Student: Which surface of the target, S-adenosylmethionine decarboxylase, does this nanobody cover?

The target sequence is: MIYHKHLLVNAKVNNPINTEESGIEFLKNLVNQINMKIIKGPFASYVDAPGNRGLTAIVMIETSHIAFHIWDELDPALIQFDLYTCGQLDLDAVLKTFGSQFDIKEIDWVLFDRESGFVVEAQSS

The starting nanobody is: DVQLVESGGGLVQPGGSLRLSCAASGDIFSIIWMGWYRQAPGKQRELVATIIGDDIIKYADSVKGRFTISRDNAKNTVYLQMNSLRPEDTAVYYCNAYIKRRSGSYHLYWGQGTLVTVSS

This is the structural model for those sequences.
């Protein structure tokens, strides 16, 4: 069975990740927690440009990809996260991994089924 | 239709102990995480401890070795055992929880707080 799941998360957090090594470690841990396999990366880059400081990290997994961006000049910091997979997705494991890593002030998300378009399968609130 | 209720706050001398409880009730399918925050007068609310799922625990550095978070899943209750209390631990302590409701929706809930005062 091939799925077409796309999870988008918008979170506001304290104590953001701001080093490339920590971004790589977060993605490795997340992939393990959702029982998926890395095929390339993770890769991370920190942009140290005033007004646009933040971390970007991405990983190719066997069933597609995960990426996130963190803007740490905001208080609380803003995370934009996306996960695409053609396998099953353990949504609660993703949410628990966020709770484990971050002090979350706000979290919103949507899970799409993208087989025939953009169909909302589940969403926060 | 979910409530978090803290209890166990009070006045205690430096070096003393208190145990806080936070009971969640209502429309609960599962609890993704529960935790404790505190807010001292004039300060921002800060994380104290979190338990994620059944087994992942985080503590603020300022309380490691003195505070222990635990959970009773049958009662949807989280506890914070606070030992070796110091005047700087004085704050209103708030419980929060990220909860999946029976409808399938997810919400972050906060309790109303319980006051802990550490003073001679």
């Amino acid at each position: 069975m091939i799925y077409h799941k796309h999870l988008l998360v918008n979170a506001k957090v304290n104590n953001p990740i701001n080093t490339e090594e920590s971004g790589i470690e977060f993605l490795k841990n997340l992939v393990n927690q959702i029982n998926m396999k890395i095929i390339k990366g993770p890769f991370a880059s920190y942009v140290d440009a005033p007004g646009n400081r933040g971390l970007t990290a991405i990983v190719m997994i066997e069933t597609s990809h995960i990426a996130f961006h963190i803007w740490d000049e905001l208080d609380p910091a803003l995370i934009q996260f996306d996960l695409y997979t053609c396998g099953q997705l353990d949504l609660d494991a993703v949410l628990k991994t966020f709770g484990s890593q971050f002090d979350i002030k706000e979290i919103d998300w949507v899970l799409f089924d993208r087989e025939s378009g953009f169909v909302v399968e589940a969403q926060s609130s | 239709d979910v409530q978090l209720v803290e209890s166990g706050g009070g006045l205690v001398q430096p070096g003393g102990s208190l145990r806080l409880s936070c009971a969640a009730s209502g429309d609960i399918f599962s609890i993704i995480w529960m935790g404790w925050y505190r807010q001292a007068p004039g300060k921002q609310r800060e994380l104290v401890a979190t338990i994620i799922g059944d087994d992942i625990i985080k503590y603020a550095d300022s309380v490691k070795g003195r505070f222990t978070i635990s959970r009773d899943n049958a009662k949807n209750t989280v506890y914070l055992q606070m030992n070796s209390l110091r005047p700087e631990d004085t704050a209103v302590y708030y419980c929060n929880a990220y909860i999946k409701r029976r409808s399938g929706s997810y919400h972050l809930y906060w309790g109303q707080g319980t006051l802990v005062t550490v003073s001679s």

Tutor: It covers one face of a helix, the loop and strand that follow, and the end of the chain. All structures and outcomes here are computed rather than measured, so real binding may differ. Numbering runs sequentially along each chain, without an antibody scheme.

Student: Binder Ser105, in CDR3, has no stable contact with the target. What does S105L do?

Tutor: Predicted binding is unchanged, so the starting design remains the running best. The leucine grazes target Gln123 and Ser125, and its neighbours gain hydrogen bonds to Ser125, apparently to little benefit.

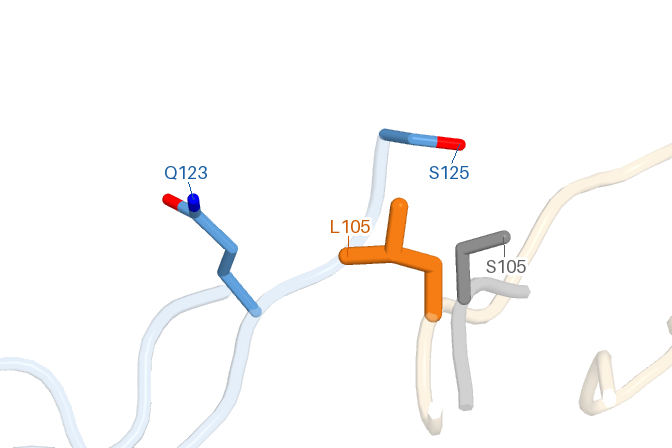
S105L beside target Gln123 and Ser125, with the old side chain gray, the new one orange and target residues blue. Here and below, any dashes link polar atoms that lie close in one sampled model; some don't hold up in repeat predictions, and the text doesn't count them.

Student: In CDR2, Ile52 rests against target Lys96, Gly99 and Ser100. What about I52H?

Tutor: It ranks lower. Histidine hydrogen-bonds to the backbone of Gly99 and Ser100, but binder Lys58 loses its bonds to target Gly99 and Phe102, probably a poor exchange.

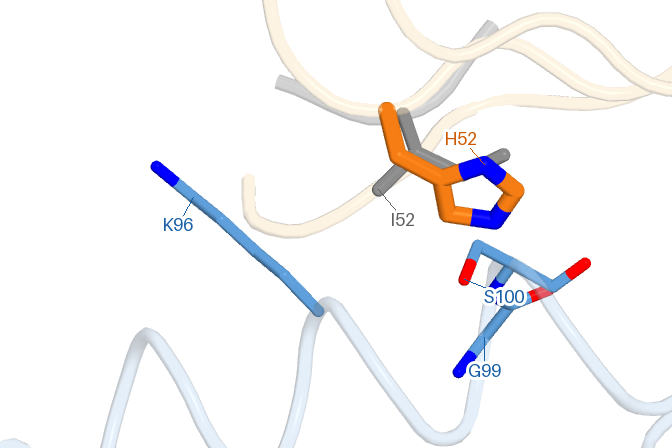
I52H with target Lys96, Gly99 and Ser100.

Student: And I52Y with W33Q, which replaces a CDR1 tryptophan lying against target Gly99 and Ile104?

Tutor: That variant ranks far lower and cannot be placed reliably on the target. Losing the broad ring or crowding the helix could each be responsible.

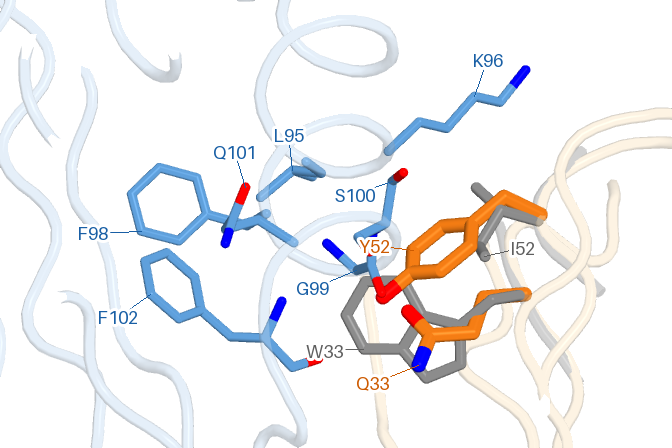
I52Y and W33Q laid onto the earlier pose, near target Lys96, Gly99 and Ser100.

Student: CDR3's Leu108 only brushes target Lys105. How does L108W fare?

Tutor: It ranks about level. Tryptophan reaches target Ile107, but losses elsewhere may offset that, including hydrogen bonds from binder Tyr37 to target Asp103 and binder Lys58 to target Ser100.

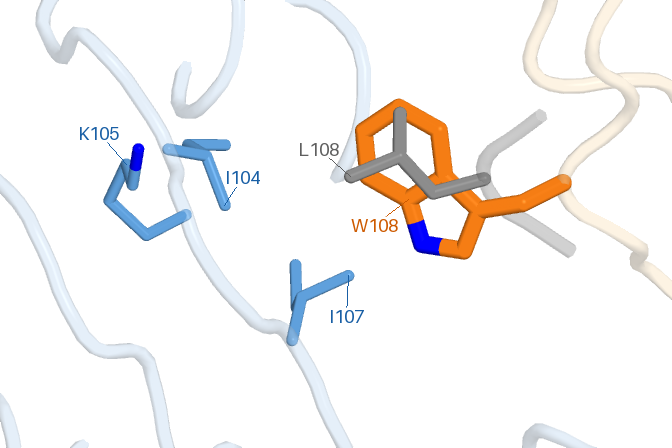
L108W with target Ile104, Lys105 and Ile107.

Student: CDR1's Ile32 sits against target Asp92, Leu95 and Lys96, while CDR2's Ile56 skims Ser100. What happens with I32Q and I56S?

Tutor: Predicted binding is reduced. Gln32 leaves Leu95 and hardly meets the other two, while Ser56 still skims Ser100. Lost hydrophobic packing at 32 is the likelier cause, though neither edit is isolated.

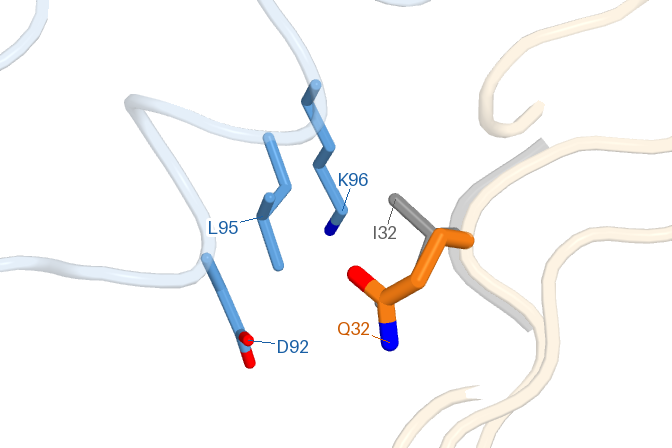
I32Q with target Asp92, Leu95 and Lys96.

Student: In CDR3, Tyr98 contacts target Leu95 and Ile107 and hydrogen-bonds to Trp109, and the binder's His107 touches target Ser125. What of Y98R with H107L?

Tutor: The pair underperforms badly in silico, leaving no dependable binding geometry. Putting a charge where a ring meets hydrophobic residues is plausibly costly, but H107L may contribute.

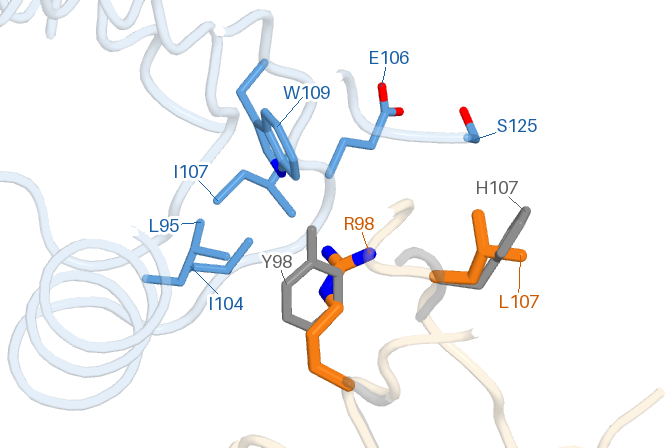
Y98R and H107L laid onto the earlier pose, near target Leu95, Ile107, Trp109 and Ser125.

Student: CDR3's Tyr106 nestles against target Leu91, Leu95 and Trp109, hydrogen-bonding to Asp92 and, backbone to backbone, Ser125. CDR2's Gly53 grazes target Lys96. How do G53L and Y106A do together?

Tutor: They rank far lower, and the binder's placement becomes uncertain. Alanine may remove an anchor, or leucine may strain a loop that needs glycine's flexibility.

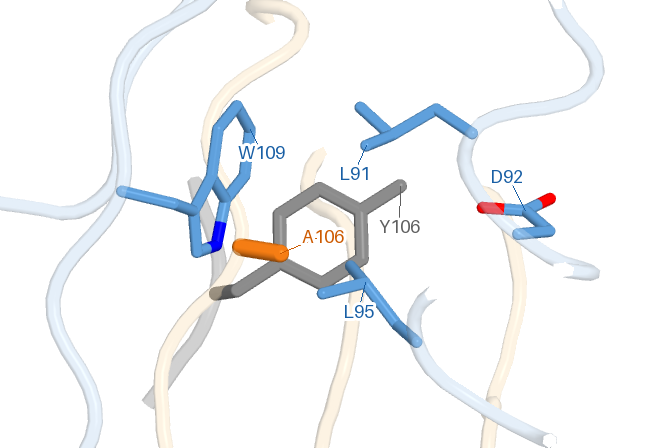
Y106A with target Leu91, Asp92, Leu95 and Trp109.

Student: Suppose S30L, at a CDR1 serine just reaching target Asp92, accompanies I52E, at the isoleucine against the helix?

Tutor: Predicted binding is greatly reduced. Leu30 contacts Asp92 and binder Lys100 gains a salt bridge to it, but Glu52 keeps only target Ser100, and binder Lys58 loses hydrogen bonds. A carboxylate probably sits poorly near the carbonyls ending the helix, although S30L cannot be cleared.

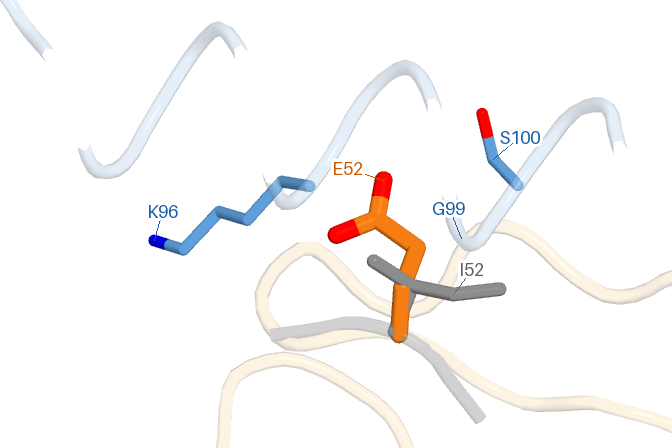
I52E with target Lys96, Gly99 and Ser100.

Student: What does S105N do at the binder serine that lacks a steady partner?

Tutor: The ranking is essentially unmoved. Asparagine merely brushes target Gln123, suggesting, as leucine does, that this position is peripheral.

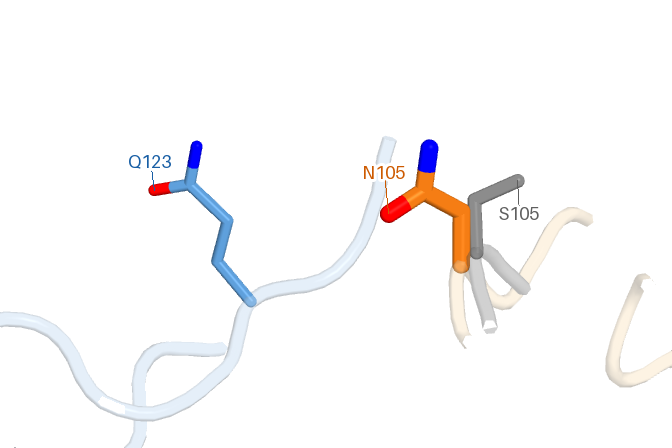
S105N with target Gln123.

Student: How about I52L with H107L, changing residues that touch the target's helix and Ser125 respectively?

Tutor: This variant is predicted to bind more weakly. Both leucines keep those partners, and binder Trp33 adds target Leu95, so the contacts don't explain the decline.

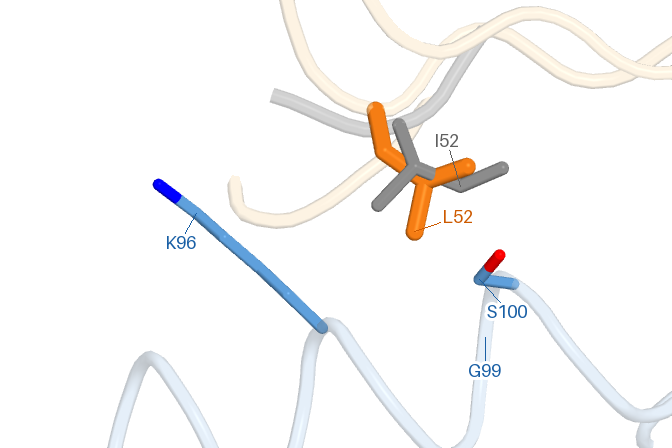
I52L, from the paired edits, with target Lys96, Gly99 and Ser100.

Student: And I52L alone, at that same helix contact?

Tutor: It also ranks lower, so this edit is costly by itself. Leucine still meets target Lys96, Gly99 and Ser100. Perhaps isoleucine's branch next to the backbone gives a better fit.

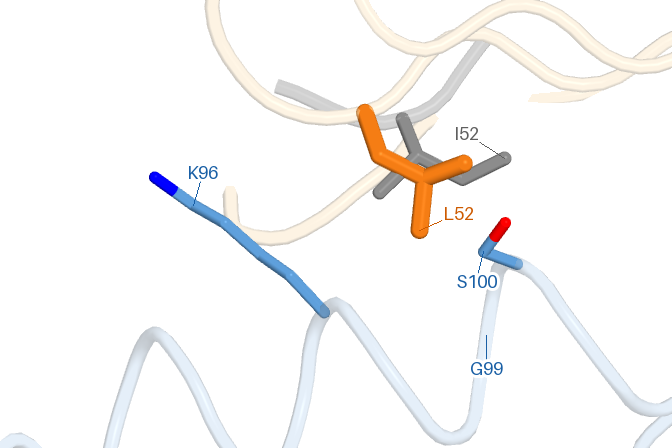
I52L alone with target Lys96, Gly99 and Ser100.

Student: Y106F removes the hydroxyl that bonds to target Asp92. What follows?

Tutor: Predicted binding is sharply reduced, and no trustworthy arrangement of the complex emerges. Since the ring remains, the hydroxyl appears important, probably through that hydrogen bond.

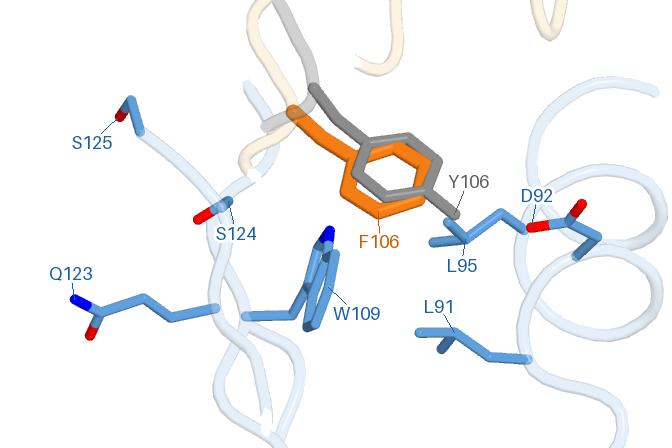
Y106F with target residues including Leu91, Asp92, Leu95 and Trp109.

Student: What about I56T, where the binder's isoleucine skims target Ser100?

Tutor: It ranks higher and becomes the running best. Threonine touches Ser100 just as lightly, so the contacts offer no explanation. A smaller, more polar residue may suit this edge of the interface.

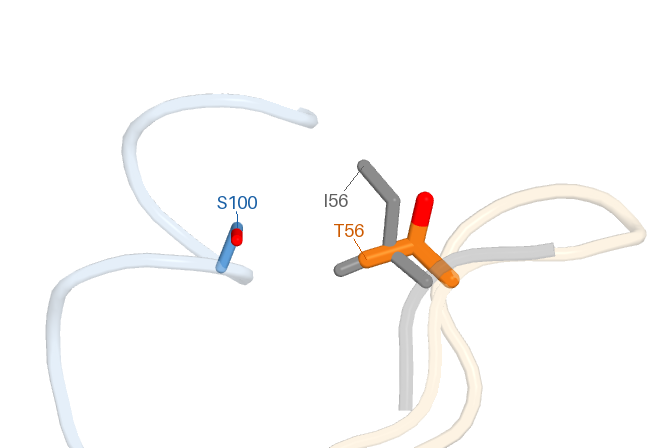
I56T with target Ser100.

Student: On that background, what do I52V and R101L do? Ile52 lies against the target's helix, while CDR3's Arg101 has no lasting contact.

Tutor: Together they outperform the running best in silico, and both carry forward. Valine keeps target Lys96, Gly99 and Ser100, Leu101 finds no steady partner, and binder Tyr106 loses its backbone bond to target Ser125. Valine shares isoleucine's beta branching, which fits the shape argument, but neither edit can take the credit alone.

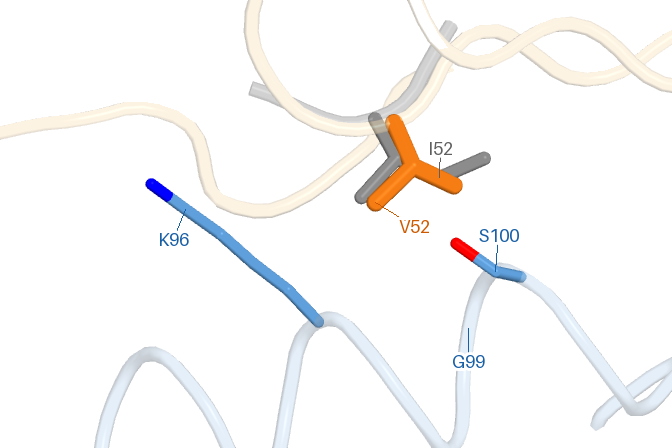
I52V with target Lys96, Gly99 and Ser100.

Student: Binder Ile32 now touches target Leu95 and Lys96. How does I32L compare?

Tutor: It is predicted to bind more tightly and becomes the running best. Leucine keeps both partners and also reaches target Asp92, so its shape may follow this part of the helix more closely.

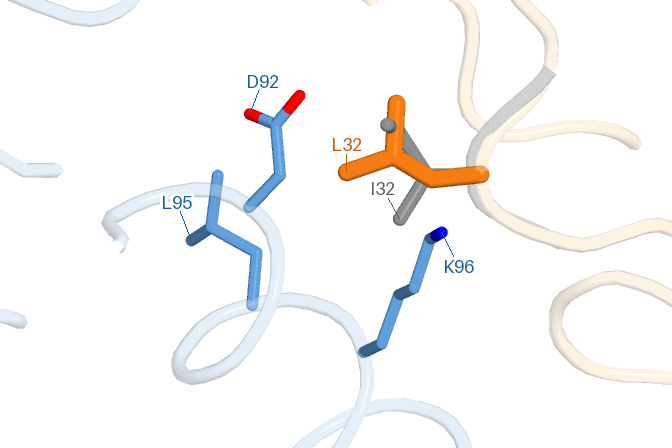
I32L with target Asp92, Leu95 and Lys96.

Student: Binder Tyr106 now contacts target Asp92, Leu95 and Trp109, still hydrogen-bonding to Asp92. What does Y106K give?

Tutor: A much lower rank. Lysine forms a salt bridge with Asp92 and still touches Leu95 and Trp109, but a flexible charged chain seemingly cannot replace a rigid ring bearing a hydroxyl.

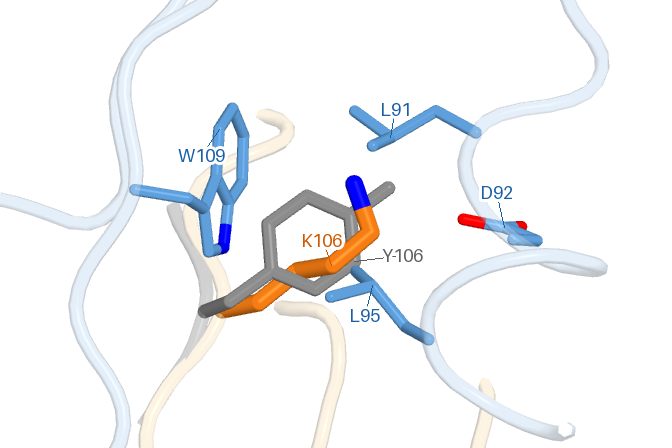
Y106K with target Leu91, Asp92, Leu95 and Trp109.

Student: Binder Leu32 spans target Asp92, Leu95 and Lys96, and CDR2's Thr50 grazes target Gly99. What about L32F with T50R?

Tutor: The variant underperforms in silico. Phe32 keeps those partners and Arg50 hydrogen-bonds to the backbone of target Gly99, Ser100 and Phe102, but binder Tyr106 loses its hold on Asp92. That loss may outweigh the new bonds, and either larger residue could cause it.

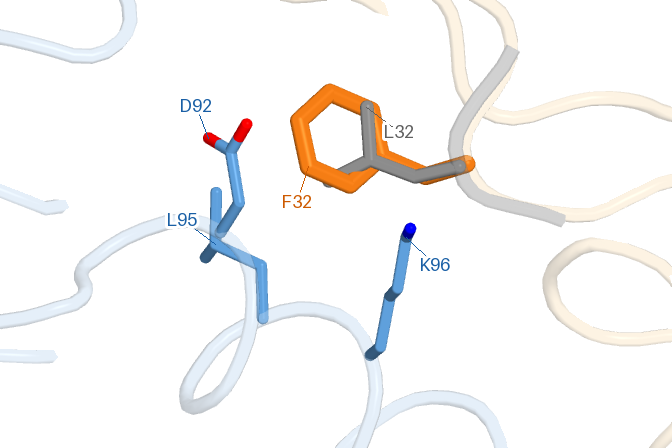
L32F with target Asp92, Leu95 and Lys96.

Student: Which design is best overall?

Tutor: The one carrying I32L, I52V, I56T and R101L. It ranks far higher than the start, and its interface is predicted with confidence.

Its sequence is: DVQLVESGGGLVQPGGSLRLSCAASGDIFSILWMGWYRQAPGKQRELVATIVGDDTIKYADSVKGRFTISRDNAKNTVYLQMNSLRPEDTAVYYCNAYIKLRSGSYHLYWGQGTLVTVSS

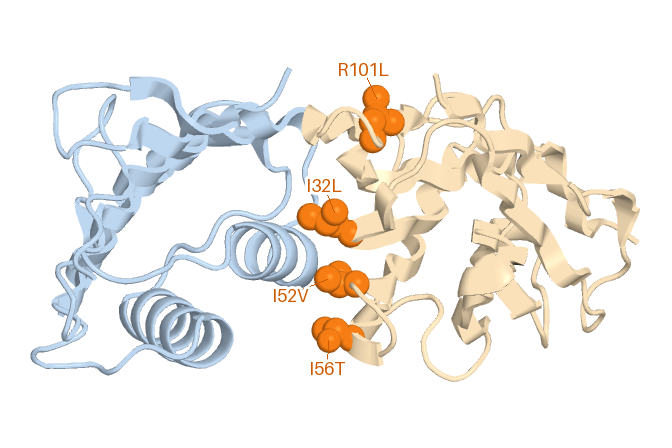
The final complex, with the target pale blue, the binder pale orange and side chains that differ from the start as orange spheres.

Student: So what does this target want from a binder?

Tutor: The predictions favor hydrophobic cover along the helix, supported by well-placed hydrogen bonds. The clearest preference is for tyrosine at binder position 106, with its ring against target Leu95 and Trp109 and its hydroxyl bonded to Asp92. The binder's aromatic Trp33 and Tyr98 also look worth keeping, though that evidence comes from paired edits.

Against the helix, they favor aliphatic residues of particular shapes: leucine at binder position 32, and beta-branched valine or isoleucine at 52. Threonine is preferred to isoleucine at 56, while 105 and 108 tolerate the substitutions tried. In the framework, Tyr37 and Leu47 meet target Asp103, and Lys58 bonds to the backbone of target Ser100, although no edit tests them.

They disfavor histidine or leucine at 52, and variants with tyrosine or glutamate there also fare poorly. Above all, they argue against disturbing binder Tyr106, even in return for a salt bridge or new hydrogen bonds elsewhere.